Nanobody designs against a Vibrio XRE family transcriptional regulator

Target sequence: MTDKKKPAETLSVYLDKWGVKITEVVEVSGRTRSTVDEWWRRQDLAMLDMAVSAIIFNTAVTQKAKNFAIRRKLGA

Starting nanobody, numbered sequentially along the chain: QVQLVESGGGLVQAGGSLRLSCAASGSISNFIGMGWYRQAPGKQRELVAAILITGFINYADSVKGRFTISRDNAKNTVYLQMNSLKPGDTAVYYCNLKLKEGGRREQYWGQGTQVTVSS

Folding the sequences together gives this model.
């Protein structure tokens, strides 16, 4: 029985608390939008906070190195 | 306006310890996180440690296990406990505050505190 509606807070609203866009999380993590949405659905806040921290504190890497480093940290 | 005041830097021998403090004052709304960056002469400023308002902590790989960041929410103060210091940790350490203003991420910097680790 899963008739519960989606949470009152959406991923977009959650990320806006940080001034972060979903597209930034997708880019930093190197994962698909579908995977990022899955993190929210499962309430995997550890994965989301890891991505948010990388965005907020501007860990400086090239796009290739960013994707590689994020995969290592996020268990991709 | 927000002002950040760092303290606790100095000269220390390799293997020693220092504790940095950063006190934030002024109007702080929509707080996101605080952290420490460092910059050695001729090098790029790099993140050392950061703590989000959620309590999530991020360390640079080079300091993991040696440095500990913590925050006193009541005093808007962040600390960096630096143990097992190495000459390579010599740098100016800057406190950084991240907040959200008008839908945009904004940041403030302290003036920096010198840490010198002699061999």
């Amino acid at each position: 029985m899963t008739d519960k509606k989606k949470p009152a807070e959406t991923l977009s609203v959650y990320l806006d608390k940080w001034g972060v866009k979903i597209t930034e999380v997708v880019e930093v993590s190197g994962r698909t939008r579908s995977t990022v949405d899955e993190w929210w659905r499962r309430q995997d806040l550890a994965m989301l906070d890891m991505a948010v921290s990388a965005i907020i504190f501007n860990t400086a890497v090239t796009q290739k190195a960013k994707n590689f480093a994020i995969r290592r940290k996020l268990g991709a | 306006q927000v002002q950040l005041v760092e303290s606790g830097g100095g000269l220390v021998q390799a293997g020693g310890s220092l504790r940095l403090s950063c006190a934030a004052s002024g109007s702080i709304s929509n707080f996101i996180g605080m952290g420490w960056y460092r910059q050695a002469p001729g090098k790029q400023r790099e993140l050392v440690a950061a703590i989000l308002i959620t309590g999530f902590i991020n360390y640079a790989d080079s300091v993991k296990g040696r440095f500990t960041i913590s925050r006193d929410n009541a005093k808007n103060t962040v600390y960096l406990q630096m143990n097992s210091l190495k000459p390579g940790d010599t740098a100016v350490y800057y406190c950084n505050l991240k907040l959200k203003e008008g839908g945009r991420r904004e940041q403030y910097w302290g003036q920096g505190t010198q840490v010198t680790v002699s061999s």

All structures and outcomes here are computed predictions, and none is an experimental measurement.

1. G35->N in CDR1 is predicted to impair binding. The glycine only grazes target F57, and with asparagine the complex cannot be modelled reliably. There may be little room for a side chain so close to that ring. The starting nanobody remains the baseline.

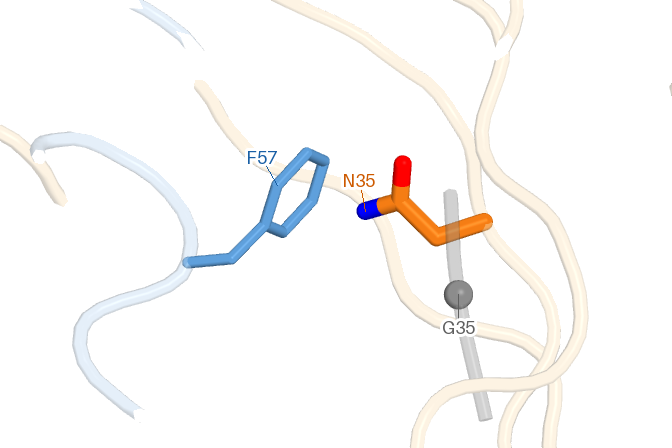
G35->N beside target F57, with the old side chain in gray, the new one in orange and the target in blue. The close-ups each come from a single predicted structure, whose polar contacts are dashed; a bond that most other predictions lack is treated as absent in the text.

2. With I53->S/K100->L, computed binding goes up. In CDR2, serine trades the isoleucine's nonpolar contact with target W18 for a hydrogen bond to it. In CDR3, leucine gives up the lysine's salt bridge and backbone hydrogen bond to target D16, keeps contact with G19 and reaches W18. Binder L52 also gains target V52, while binder R105 loses target I56. The D16 salt bridge thus appears dispensable, although neither replacement can be credited separately. This design becomes the baseline.

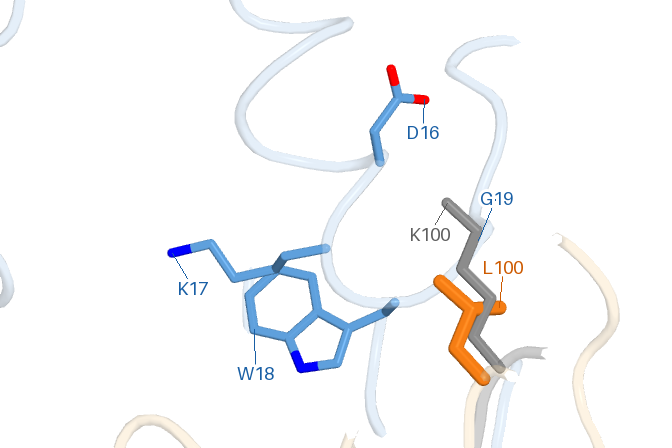
K100->L with target D16, K17, W18 and G19.

3. I32->L/G33->R/S53->T ranks far worse and yields no dependable model of the complex. In the baseline, binder I32 lies against target W18 and I56, G33 just brushes target F57, and binder S53 hydrogen-bonds to W18. Putting a long, charged arginine in place of glycine is the most drastic change and could crowd F57, but its effect is not isolated.

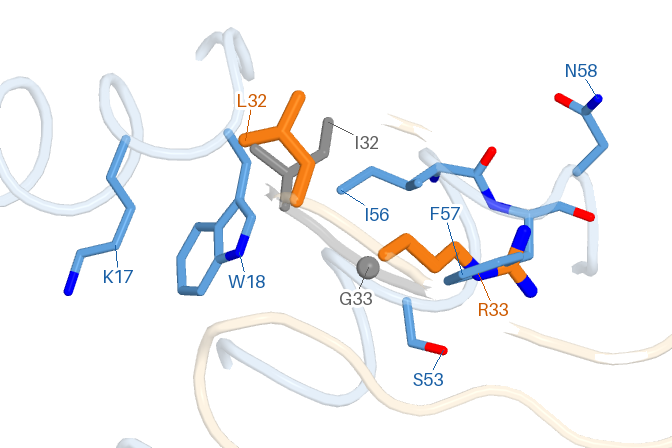
I32->L/G33->R superimposed on the baseline pose, with target K17, W18, S53, I56, F57 and N58.

4. T54->R in CDR2 leaves computed binding about level. Threonine touches target W18 and hydrogen-bonds to D49. Arginine keeps W18, forms a salt bridge with D49, and reaches target L45 and Y14, hydrogen-bonding to the latter. Binder S53 meanwhile loses its bond to W18. That loss, or the cost of ordering a flexible side chain, may offset the added contacts. The baseline is unchanged.

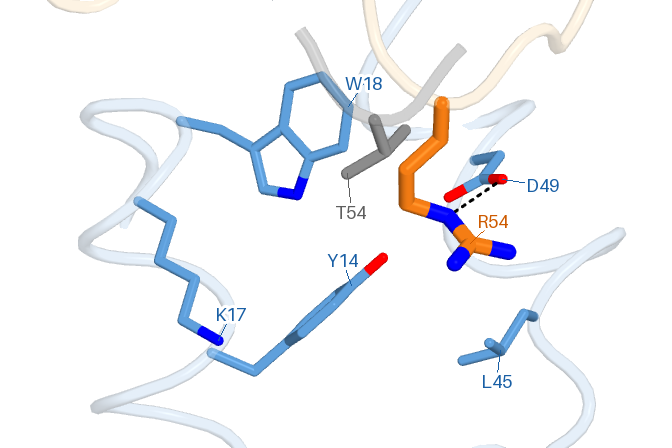
T54->R with target Y14, K17, W18, L45 and D49.

5. L52->K/T54->V/K98->R underperforms heavily in silico, with no trustworthy placement on the target. Binder L52 had nestled against target D49, V52 and S53, T54 had hydrogen-bonded to D49, and K98 in CDR3 had rested on target I56 and F57. Valine cannot make the threonine's side-chain hydrogen bond, and lysine brings a charge to a site that leucine fills with hydrocarbon. Either could contribute, as could the bulkier arginine.

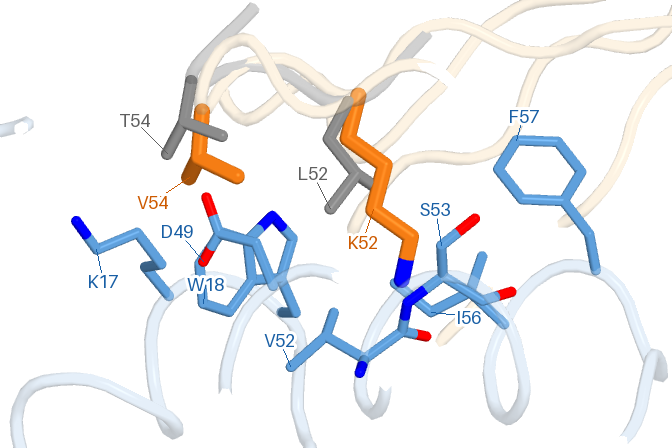
L52->K/T54->V overlaid on the baseline pose, with target K17, W18, D49, V52, S53, I56 and F57.

6. L52->D/L100->K/R105->W is a much poorer predicted binder, and its pose is too uncertain to interpret. Aspartate at binder position 52 would sit near target D49, where like charges could repel. Tryptophan cannot reproduce the salt bridge from binder R105 to target E24, and may also disturb the hydrogen bond to the G19 backbone. Lysine at 100 restores the starting residue, so it seems the least likely cause.

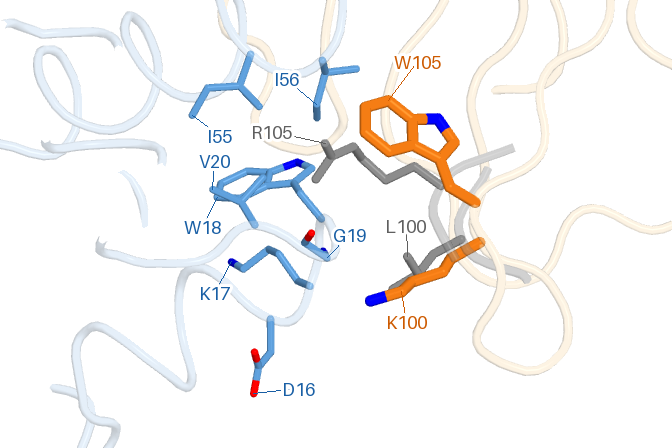
R105->W/L100->K placed on the baseline pose, with target D16, K17, W18, G19, V20, I55 and I56.

7. Computed binding goes down sharply with F56->L/R105->K. In CDR2, phenylalanine spans target D49, M50 and S53, whereas the smaller leucine reaches only D49 and M50. Lysine at 105 keeps the hydrogen bond to the target G19 backbone but loses the E24 salt bridge, and binder L52 slips off target V52. Both replacements are chemically conservative, which suggests that ring area, arginine's reach or both matter here.

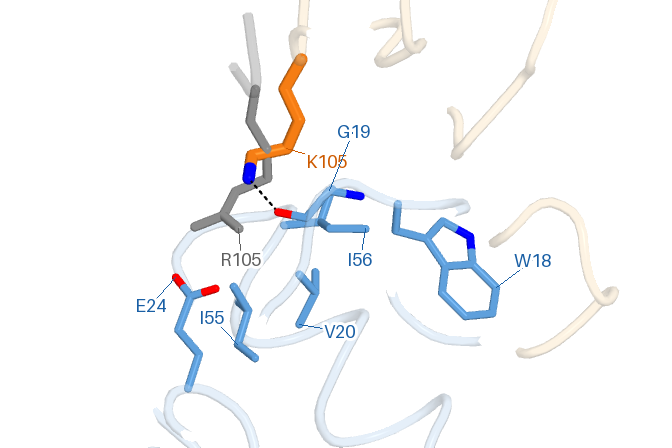
R105->K with target W18, G19, V20, E24, I55 and I56.

8. I32->E/N58->R/L100->F ranks worse than the baseline. Glutamate still contacts target W18 and I56, and phenylalanine keeps the leucine's contacts with W18 and G19. Arginine at CDR2 position 58 hydrogen-bonds to target S53, which the asparagine only skims, while the binder's own S53 loses its bond to W18. A carboxylate against two hydrophobic side chains is a plausible penalty, though the three effects cannot be separated.

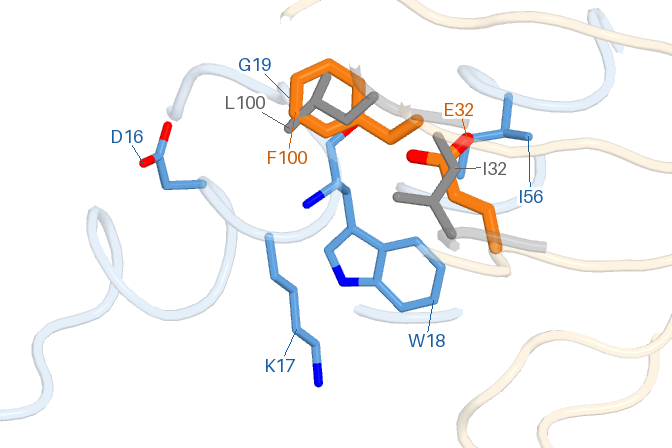
L100->F/I32->E with target D16, K17, W18, G19 and I56.

9. S53->Y/L100->Q/R105->D is predicted to impair binding severely, and no credible complex emerges. Tyrosine adds bulk where the binder's serine bonded to target W18, and glutamine puts a polar group where leucine met W18 and G19. Aspartate at 105 replaces the salt-bridge partner of target E24 with a like charge. Every design so far that alters R105 ranks far worse, though always alongside other replacements.

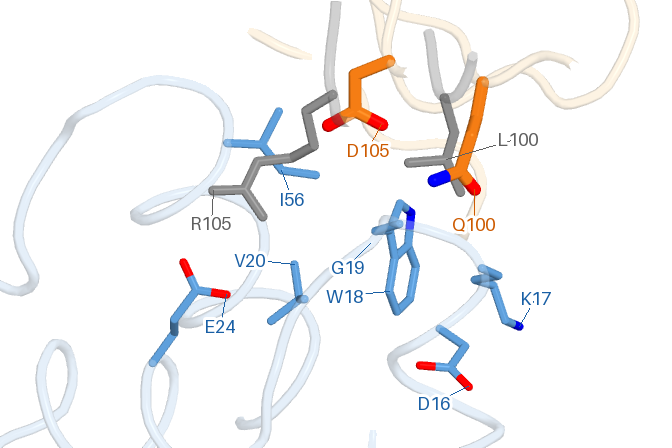
R105->D/L100->Q superimposed on the baseline pose, with target D16, K17, W18, G19, V20, E24 and I56.

10. G33->D/L52->K also ranks far worse, without a reliable binding geometry. Aspartate introduces size and charge next to target F57, and lysine displaces the leucine that lies against target D49, V52 and S53. Nearby D49 might seem to invite a positive charge, but both designs containing K52 fare badly. Burying a charge at either binder position may be costly.

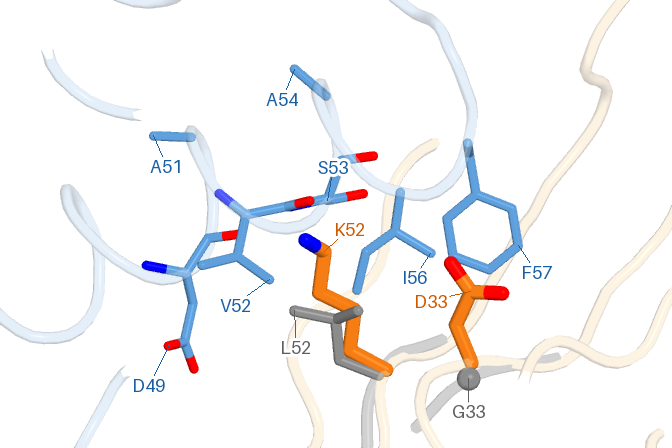
L52->K/G33->D overlaid on the baseline pose, with target D49, A51, V52, S53, A54, I56 and F57.

11. I32->L alone is predicted to improve binding. Leucine touches the same target residues as isoleucine, W18 and I56. Elsewhere, binder S53 loses its hydrogen bond to W18, and L100 loosens from W18 and G19, so the contacts do not explain the gain. Leucine's different branching may simply fit better. The result also points to G33->R or S53->T as the trouble in design 3. This design is the new baseline.

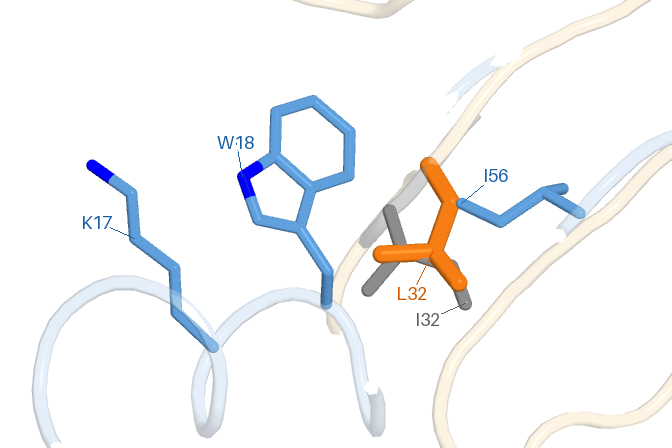
I32->L with target K17, W18 and I56.

12. L32->F makes a far poorer predicted binder. Phenylalanine still contacts target W18 and I56, so the partners are unchanged and hydrophobicity alone is evidently not enough. The site probably suits a medium aliphatic side chain better than a large, rigid ring. Leucine stays.

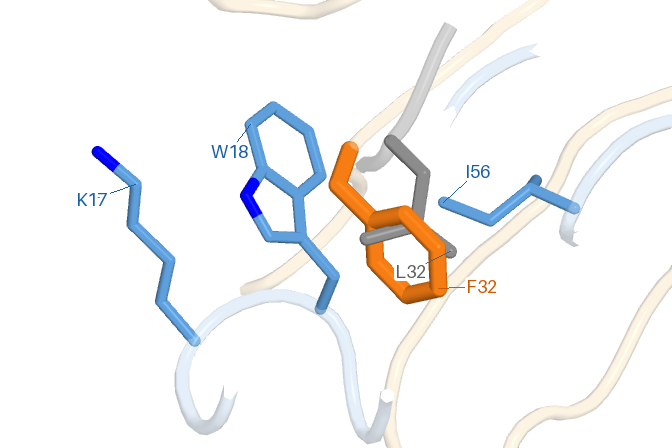
L32->F with target K17, W18 and I56.

13. With L32->F/F56->I/L100->G, computed binding drops steeply and the nanobody has no well-defined position on the target. Isoleucine removes the ring that covered target D49, M50 and S53, while glycine removes a leucine now only in light contact with target D16 through G19. Since F32 carries a large penalty by itself, this design says little about the other two positions.

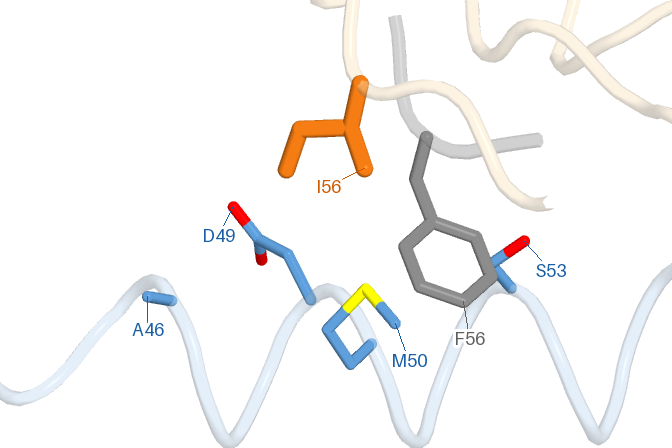
F56->I with target A46, D49, M50 and S53.

14. I57->A/K98->V/Q107->N ranks about the same as the baseline. Binder positions 57 and 107 make no lasting target contact before or after. Valine at 98 retains contact with target I56 and F57 but lacks the lysine's hydrogen bond to the I56 backbone. Binder L100 gains target K17 and R105 regains target I56, while framework L47 loses target T59. These shifts may balance out, and the replacements are not carried forward.

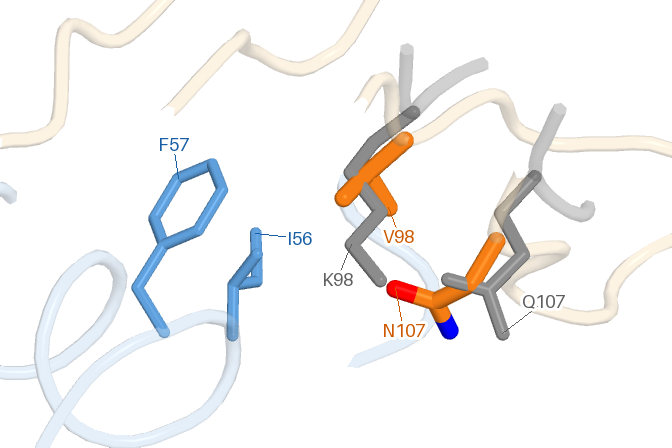
K98->V/Q107->N with target I56 and F57.

15. F31->I/T54->R/E101->R outperforms the baseline in silico. Arginine at 54 keeps the threonine's contacts with target W18 and D49, turns the D49 hydrogen bond into a salt bridge and extends to target L45. Binder L100 also gains target K17. Positions 31 in CDR1 and 101 in CDR3 have no persistent target contact in either form. Because T54->R alone was neutral in design 4, the gain may depend on L32 or on indirect effects of the other two replacements, such as loop shape or overall charge. All three enter the baseline.

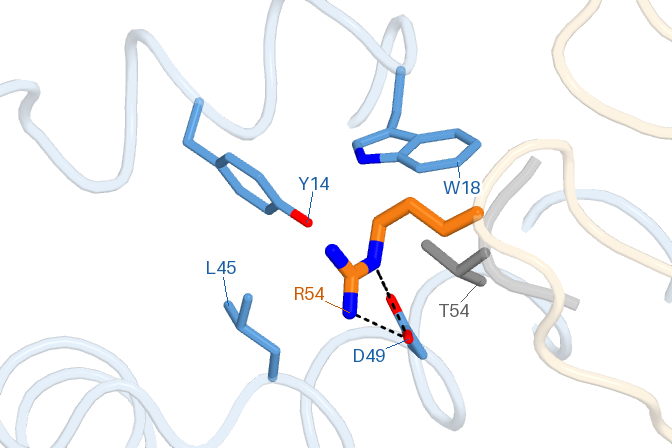
T54->R with target Y14, W18, L45 and D49.

16. K98->V on its own leaves predicted binding essentially unchanged. Lysine lies against target I56 and F57, and the shorter valine reaches only I56. Together with design 14, this suggests that the lysine's charge contributes little and that some nonpolar contact suffices. The baseline keeps K98.

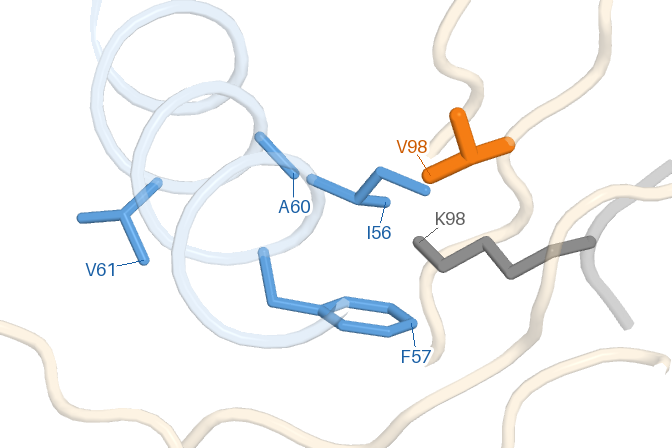
K98->V with target I56, F57, A60 and V61.

The best design overall is design 15, which carries F31->I/I32->L/I53->S/T54->R/K100->L/E101->R. It ranks far better than the starting nanobody, and its interface is modelled with confidence.

Final sequence: QVQLVESGGGLVQAGGSLRLSCAASGSISNILGMGWYRQAPGKQRELVAAILSRGFINYADSVKGRFTISRDNAKNTVYLQMNSLKPGDTAVYYCNLKLLRGGRREQYWGQGTQVTVSS

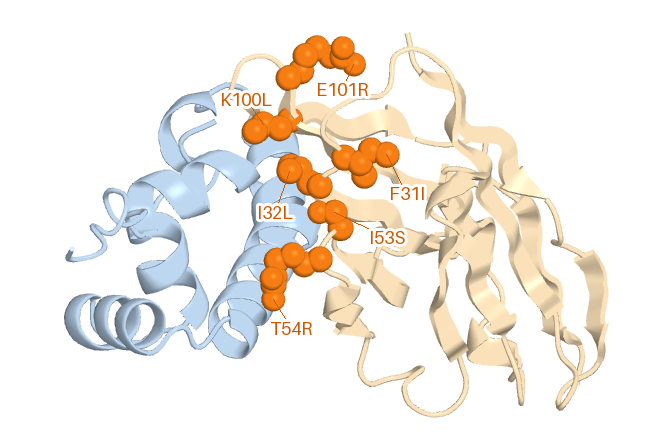
The final complex, with the target in pale blue, the binder in pale orange and the side chains that differ from the start as orange spheres.

Against this target, the predictions favor nonpolar coverage of W18, I56 and F57, with charged partners for D49 and E24. The clearest preference is at binder position 32, against W18 and I56, where leucine ranks above isoleucine and phenylalanine ranks far below. Target F57 is met by binder Y37, L47, A50 and K98, with Y37 also hydrogen-bonding to its backbone. The three framework and CDR2 residues in that group are never varied, while position 98 tolerates valine.

Along the target helix from D49 to S53, the better-ranked designs keep leucine at binder position 52 and phenylalanine at 56. Position 54 accepts threonine or arginine as a partner for D49. Arginine at 105 links the target's G19 backbone and E24, whereas a salt bridge from binder position 100 to D16 appears unnecessary.

The predictions argue against enlarging binder G33 or G35 near target F57, placing charge at 32 or 52, shrinking F56 and replacing R105. Of these cautions, only the one for G35 rests on a single replacement, so the others are less certain. Added contacts do not by themselves bring better computed binding, and side-chain shape can matter greatly even when the contact partners stay the same.